Scientist: How does a small helical binder cover a greasy patch that is ringed by acidic side chains? That is the problem at this site on a DNA-binding response regulator of the OmpR family, from Sphingobacteriaceae.

The target is: MKVKKKVLVVENDYDIRNIVAFILEEEGFECMGIPEPQSLDSLLAFKPHVILIDEFINNEPGHRLCLKIKQFESLKHIPVIILSTANNIELIAEECKADDYIRKPFDVDEMVGKVITVIDKQPLTLN

The starting minibinder, our first lead, is: SNMSPRNRRRYARIRELAAIVFTAGGLTESGRKEGSLSAEAIAELQREVDEARDEIRALAALRAQ

Structure prediction before any mutation:
Amino acid sequence: MKVKKKVLVVENDYDIRNIVAFILEEEGFECMGIPEPQSLDSLLAFKPHVILIDEFINNEPGHRLCLKIKQFESLKHIPVIILSTANNIELIAEECKADDYIRKPFDVDEMVGKVITVIDKQPLTLN
Amino acid sequence: SNMSPRNRRRYARIRELAAIVFTAGGLTESGRKEGSLSAEAIAELQREVDEARDEIRALAALRAQ
């Protein structure tokens, strides 16, 4: 396989981070999970092709982190998917410029399928 | 990936358990925040999540057959 696509998962729960990473790695992705970014610059080292952000993370709502990413020049092109139980997740995703959202509860195939979809929408000239 | 039949069954079970964690865990999160679930209901959901997490950890520790 030429190059695995990279998924960054922002999730404060250690077990959930590991479970998501395990699933995505078995589906052929390279995955890294963090509880929160130390800084926006720190996200660049992994060079993710997609970022999954849980709405409830330690330092701020996930949609606020998403908005910061979309305003950061070197990160703004990376697709972001927000995961939430919120009734108004569609509105939240639109307001923070997320590329997609996953309403909890969800099945694993929905998560994997949305990751594939947002990555496939990227221009082919982007690594 | 190139998985054996045993590893495929283990992965399938992990995916089932992950669905419980993502579902029941999400309900506990929203129920606690909004006060929409009793303490008893939250405790039962959390027990279900904890059991699923324990089983996933055990299955993930089994690297190969």

Colleague: It has to bury nonpolar surface while leaving the charged groups water or a polar partner. All the structures and binding effects we discuss are computed, not measured.

Scientist: Binder Ile14 rests on target Phe22, while binder Arg15 touches target Val108 and forms salt bridges with Glu27 and Asp109. Is Ile14Glu+Arg15Tyr predicted to bind better, worse or the same?

Colleague: About the same, so the lead stays. Glu14 touches target Ile19 and Phe22, and Tyr15 meets Ile23 and Val108 and hydrogen-bonds to Glu27. The pose shifts: binder Tyr11 loses its Ile23 contact and Glu27 hydrogen bond, while binder Arg8 pairs with Asp109. Gains and losses may cancel.

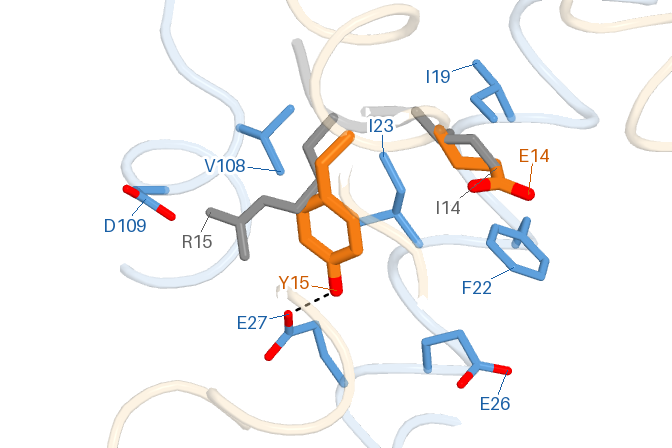
Ile14Glu+Arg15Tyr near target Phe22, Glu27 and Asp109, with old side chains gray, new ones orange and target residues blue. Here and below, any dashes link polar atoms that lie close in one sampled model; a bond that most other predictions lack is treated as absent in the text.

Scientist: The binder's own Phe22 sits among target Ile16, Ile19, Val20 and Phe106. Relative to the current lead, is Phe22Tyr tighter or looser?

Colleague: Looser, by prediction. This candidate has no reliable pose, so I can only infer that such a nonpolar pocket accommodates a hydroxyl poorly.

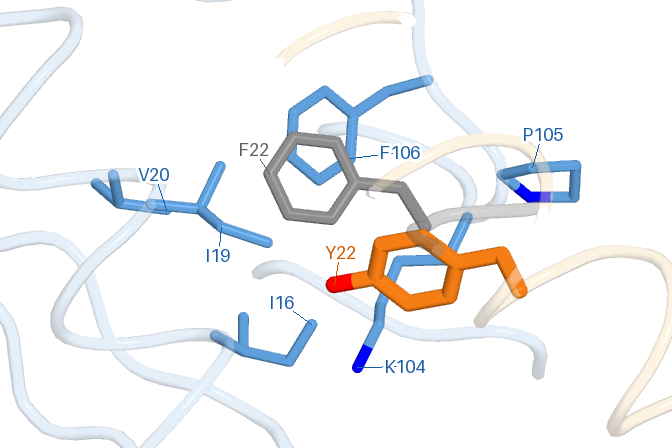
Phe22Tyr with target Ile16, Ile19, Val20 and Phe106.

Scientist: Binder Lys33 has no lasting contact with the target. Will Lys33Phe let the binder engage more strongly?

Colleague: No, it should bind about as strongly. The ring finds no steady partner either. Binder Arg32 gains a hydrogen bond to the backbone of target Lys104, and binder Arg57 leans on Asp15, without evident benefit.

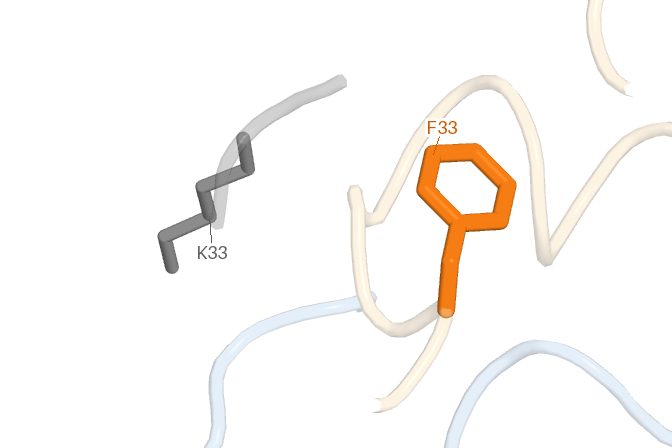
Lys33Phe, with the old binder overlaid on the new pose and no target residue near enough to draw.

Scientist: Binder Arg57 forms a salt bridge with target Asp15. Would Arg57Tyr hurt the grip?

Colleague: No, it is predicted to improve it, and this becomes the current lead. Tyr57 lies against Asp15 and hydrogen-bonds to it, although binder Arg53 loses its salt bridge to target Asp13. A bulky, less flexible side chain may suit this spot.

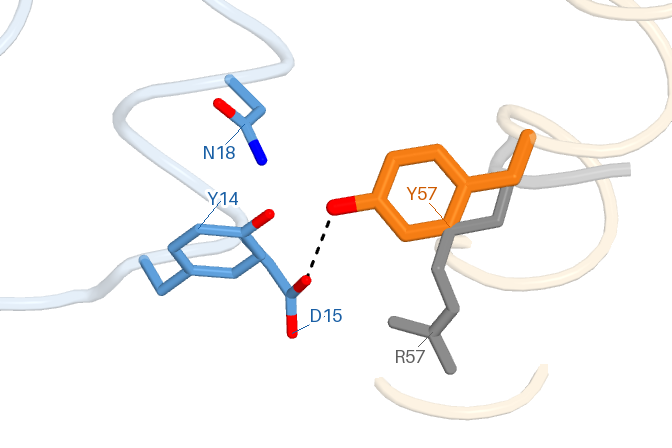
Arg57Tyr beside target Tyr14, Asp15 and Asn18.

Scientist: Binder Ile14 touches target Phe22, and binder Ile56 touches target Ile19. Is Ile14Val+Ile56Val better, worse or the same?

Colleague: Worse, in the prediction. Both valines keep those partners, and binder Arg63 settles against target Glu26. Each valine is a carbon smaller, which may loosen the fit, but I cannot assign the loss to either one.

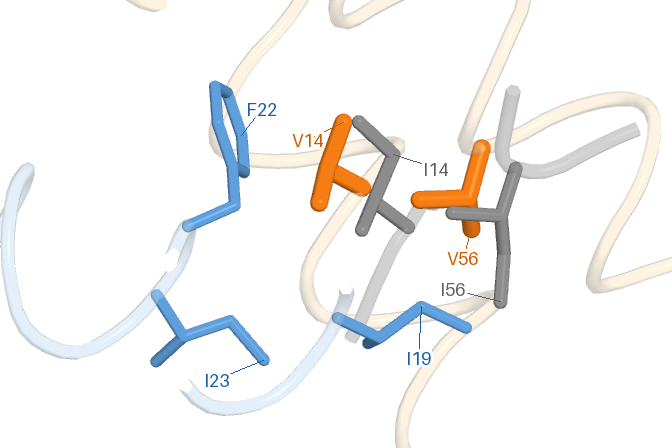
Ile14Val+Ile56Val with target Ile19, Phe22 and Ile23.

Scientist: Met3, in a binder loop, just grazes target Glu26. Is Met3Leu a tighter or a looser binder?

Colleague: Neither; predicted affinity roughly matches the current lead. Leucine makes the same glancing contact, probably too marginal to matter.

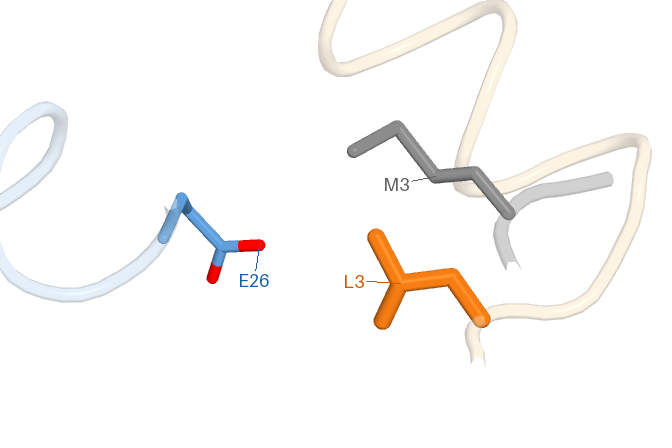
Met3Leu near target Glu26.

Scientist: Back to binder Tyr57, with its packing and hydrogen bond to target Asp15. Will Tyr57Thr engage the target more strongly?

Colleague: No, less strongly, as modelled. Threonine makes no steady contact, and binder Lys33 loses a contact it has with target Phe56 in the current lead. A small polar residue may cover too little surface, and threonine is also a poor helix former.

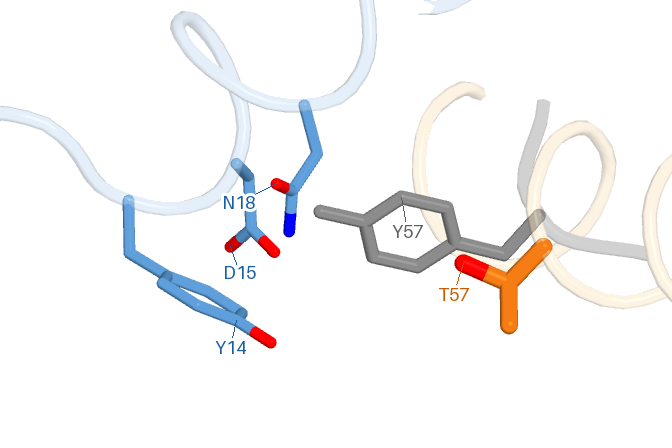
Tyr57Thr beside target Tyr14, Asp15 and Asn18.

Scientist: Arg63, on the binder's second helix, touches target Phe22 and forms a salt bridge with Glu26. Would Arg63Met hurt the grip?

Colleague: No, predicted binding improves, and we carry it forward. Met63 keeps the Phe22 contact without the salt bridge, and binder Tyr11 gains a hydrogen bond to the backbone of target Ile23. An uncharged chain is plausibly a better neighbor for that aromatic ring.

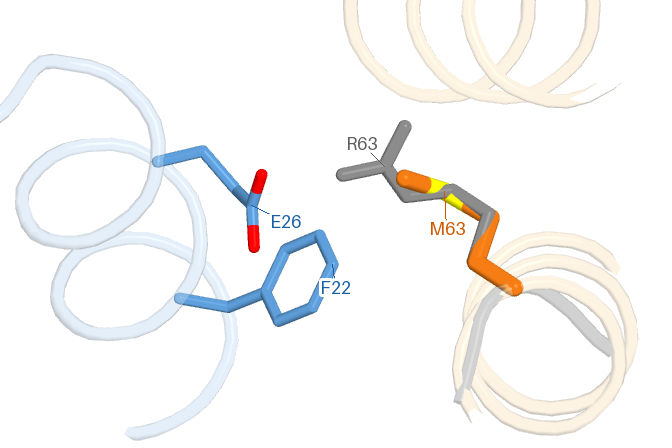
Arg63Met with target Phe22 and Glu26.

Scientist: Binder Ser36 lies in a loop, without a steady target partner. Is Ser36Thr better, worse or the same?

Colleague: Computed binding is about the same. Threonine also lacks a partner, so its extra methyl group apparently has nothing to cover.

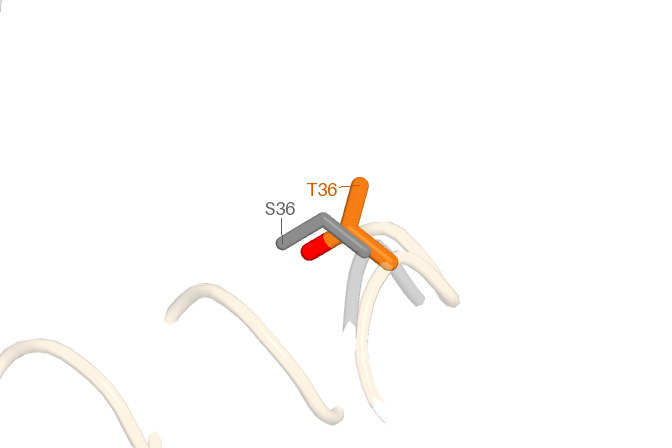
Ser36Thr, with no target residue close enough to show.

Scientist: Tyr11, on the binder's first helix, lies across target Phe22, Ile23, Glu26 and Glu27, hydrogen-bonding to Glu27 and the Ile23 backbone. Is Tyr11Val tighter or looser?

Colleague: It is predicted to be looser. Valine only brushes target Phe22 and Glu26. Binder Ala60 also leaves target Phe22, though binder Phe22 gains Val108. The likely cost is losing both the ring's reach and its hydrogen bonds.

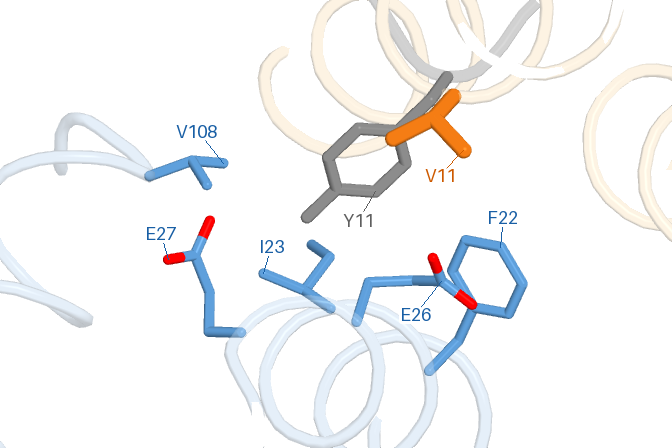
Tyr11Val with target Phe22, Ile23, Glu26 and Glu27.

Scientist: Binder Glu29 touches target Phe56 and sits near the like charge of Asp54. Will Glu29Tyr make the binder engage more strongly?

Colleague: No, about as strongly in the model. Tyr29 holds no steady contact, so any relief from repulsion may be offset by lost packing.

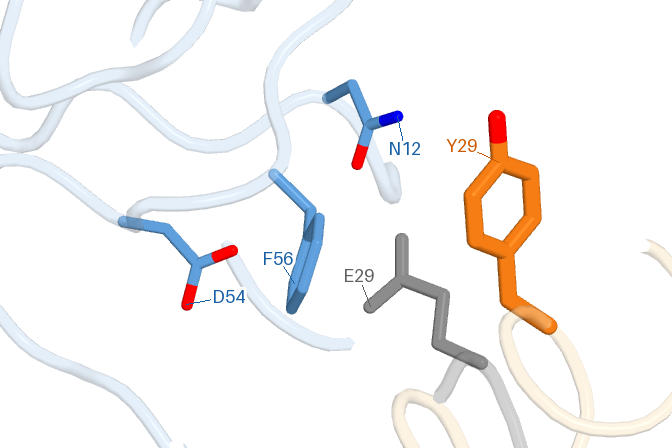
Glu29Tyr near target Asn12, Asp54 and Phe56.

Scientist: Binder Tyr11 offers the target's helix both a ring and hydrogen bonds. Would Tyr11Phe hurt the grip?

Colleague: Yes, it is expected to weaken binding. The ring keeps its neighbors, but the hydrogen bonds to target Glu27 and Ile23 vanish, as does binder Arg15's salt bridge to Asp109. That suggests the hydroxyl matters in this pose, beyond the ring's packing.

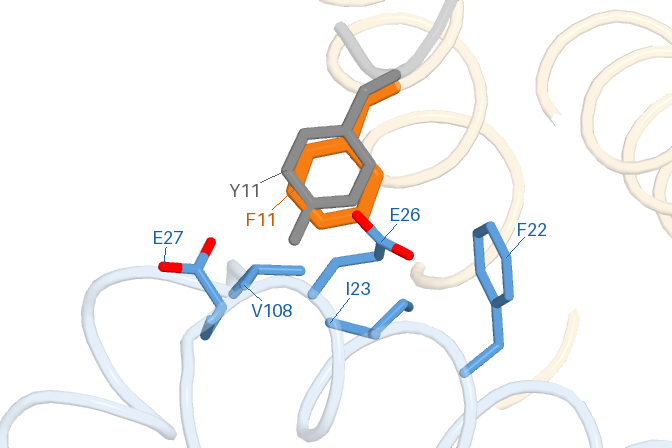
Tyr11Phe with target Phe22, Ile23, Glu26 and Glu27.

Scientist: Val49, on the binder's second helix, makes no steady target contact. Is Val49Phe better, worse or the same?

Colleague: Far better, by prediction, and it becomes the current lead. Phe49 reaches target Asp15 and Ile16. The larger side chain probably fills a gap that valine cannot span, extending the buried surface around Ile16, which binder Phe22 also touches.

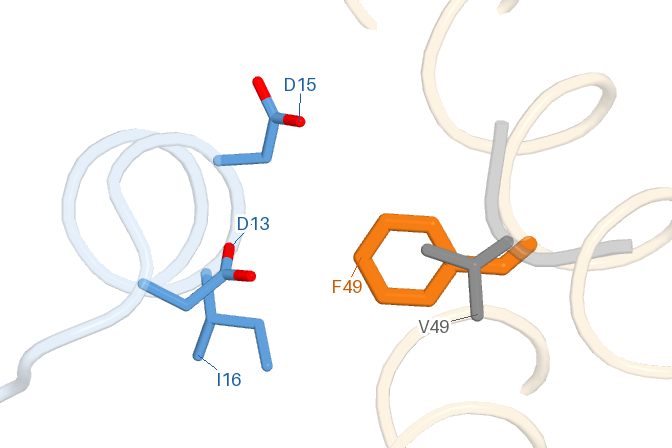
Val49Phe beside target Asp13, Asp15 and Ile16.

Scientist: Binder Thr23 rests against Pro105 in a target loop. Is Thr23Gln tighter or looser than the current lead?

Colleague: Neither; modelled affinity is about level. Glutamine keeps the proline contact, which seems to accept either side chain. Binder Arg15 loses its salt bridge to target Glu27 at no clear cost.

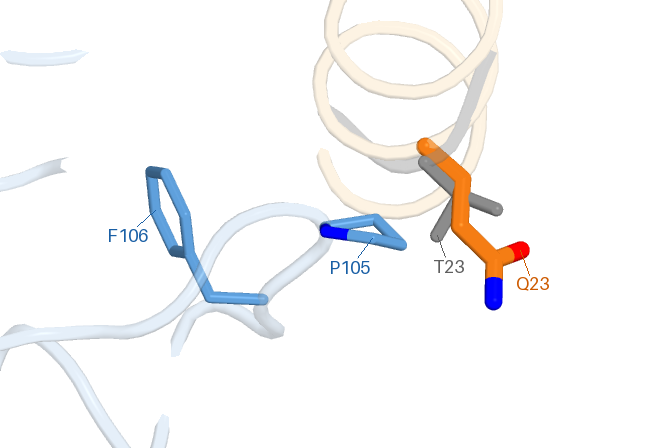
Thr23Gln with target Pro105 and Phe106.

Scientist: Binder Ala19 has no steady partner, and binder Lys33 now touches target Phe56. Will Ala19Asp+Lys33Arg engage the target more strongly?

Colleague: Yes, more strongly as computed, so both join the current lead. Asp19 hydrogen-bonds to the backbone of target Val108 and lies against Asp107 despite their like charges. Arg33 trades Phe56 for a hydrogen bond to target Thr85. The new bonds may outweigh the repulsion, but neither mutation can take the credit alone.

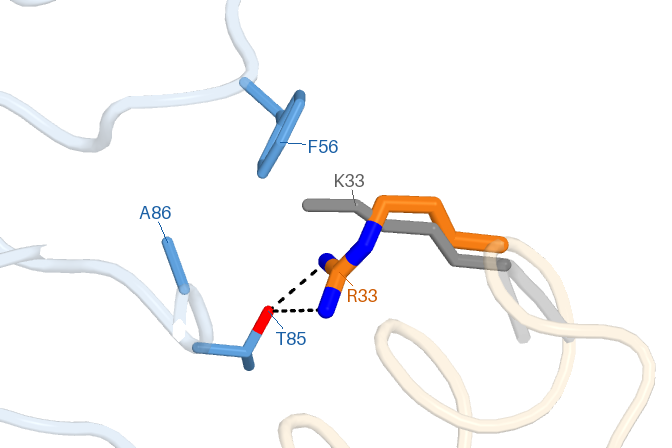
Lys33Arg with target Phe56, Thr85 and Ala86.

Scientist: Binder Tyr57 still touches and hydrogen-bonds to target Asp15. Would Tyr57Ile hurt the grip?

Colleague: No, predicted binding holds steady. Isoleucine, like threonine, has no lasting target contact, so contacts don't explain their different outcomes. Isoleucine may suit the helix better, or the intervening mutations may make this position less important.

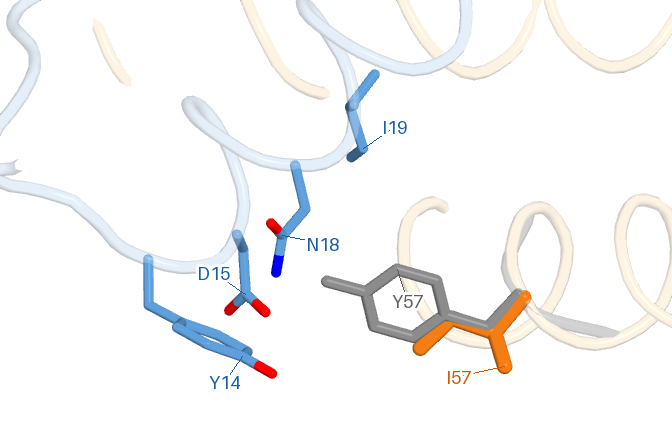
Tyr57Ile near target Tyr14, Asp15, Asn18 and Ile19.

Scientist: Starting again from that tyrosine on target Asp15, is Tyr57Phe better, worse or the same?

Colleague: About the same in the prediction, so tyrosine stays. Phe57 gives up the hydrogen bond and spreads over target Asp15, Asn18 and Ile19. This hydroxyl seems dispensable in the current lead, unlike that of binder Tyr11.

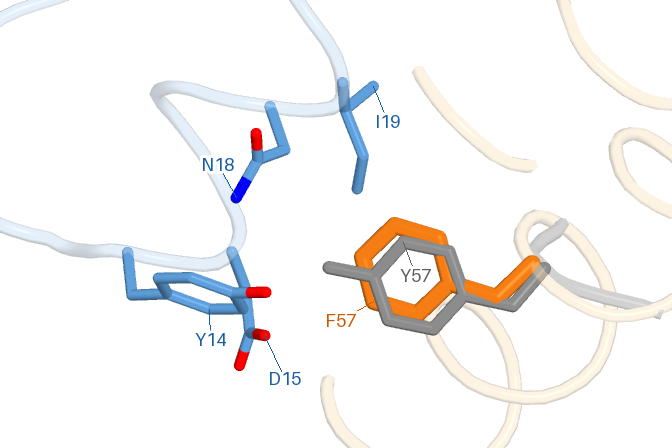
Tyr57Phe near target Tyr14, Asp15, Asn18 and Ile19.

Scientist: Binder Ile14 and Ile56 still meet target Phe22 and Ile19, respectively. Is Ile14Arg+Ile56Val tighter or looser?

Colleague: Looser, as modelled. Both keep their partners, while Arg14 adds a salt bridge to target Glu26 and Val56 adds target Phe22. Binder Ala18, Leu27 and Arg53 gain contacts too. However, binder Tyr11 loses its packing against target Phe22 and Glu27, and binder Phe22 loses Ile23. Disturbing those rings may cost more than the additions return. Both weaker double mutants share Ile56Val, but no candidate isolates it.

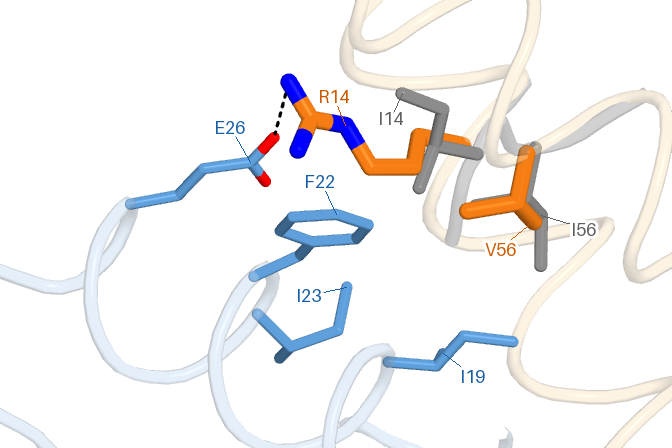
Ile14Arg+Ile56Val with target Ile19, Phe22, Ile23 and Glu26.

Scientist: Which candidate ranks best overall?

Colleague: The one carrying Ala19Asp+Lys33Arg+Val49Phe+Arg57Tyr+Arg63Met. It is predicted to bind far better than the start, and its interface is modelled with confidence.

Its sequence is: SNMSPRNRRRYARIRELADIVFTAGGLTESGRREGSLSAEAIAELQREFDEARDEIYALAALMAQ

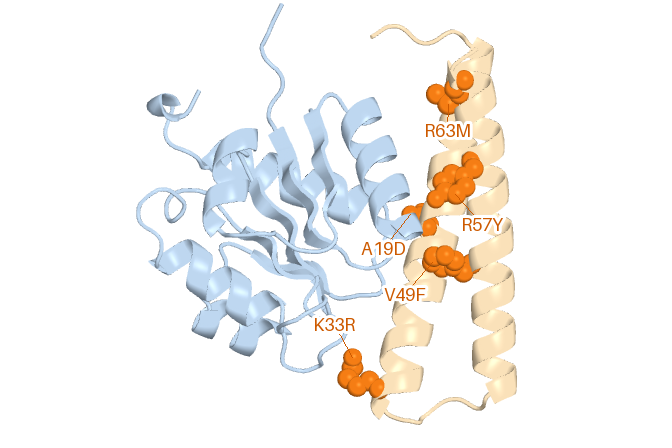
The whole final complex, with the target pale blue, the binder pale orange and side chains that differ from the start as orange spheres.

Scientist: So what does this target want from a binder?

Colleague: The predictions favor broad nonpolar coverage of the target helix bearing Ile16, Ile19 and Phe22. On the binder, that means phenylalanine at 22 and 49, methionine over arginine at 63, and keeping the isoleucine pair at 14 and 56. Position 57 prefers tyrosine to arginine or threonine, though the final design also accepts phenylalanine or isoleucine.

Around the rim, they favor binder Tyr11 with its hydroxyl toward target Glu27, and binder Asp19 and Arg33 together, bonding to the target's Val108 backbone and Thr85. The substitutions at binder positions 3, 23, 29 and 36 make little difference.

They argue against adding a hydroxyl at binder position 22, removing the one at 11, or replacing both isoleucines with the residues seen here. They also caution against choosing arginine simply because the target is acidic: at 57 and 63, predicted binding improves when a salt bridge gives way to an uncharged side chain that fits against the surface.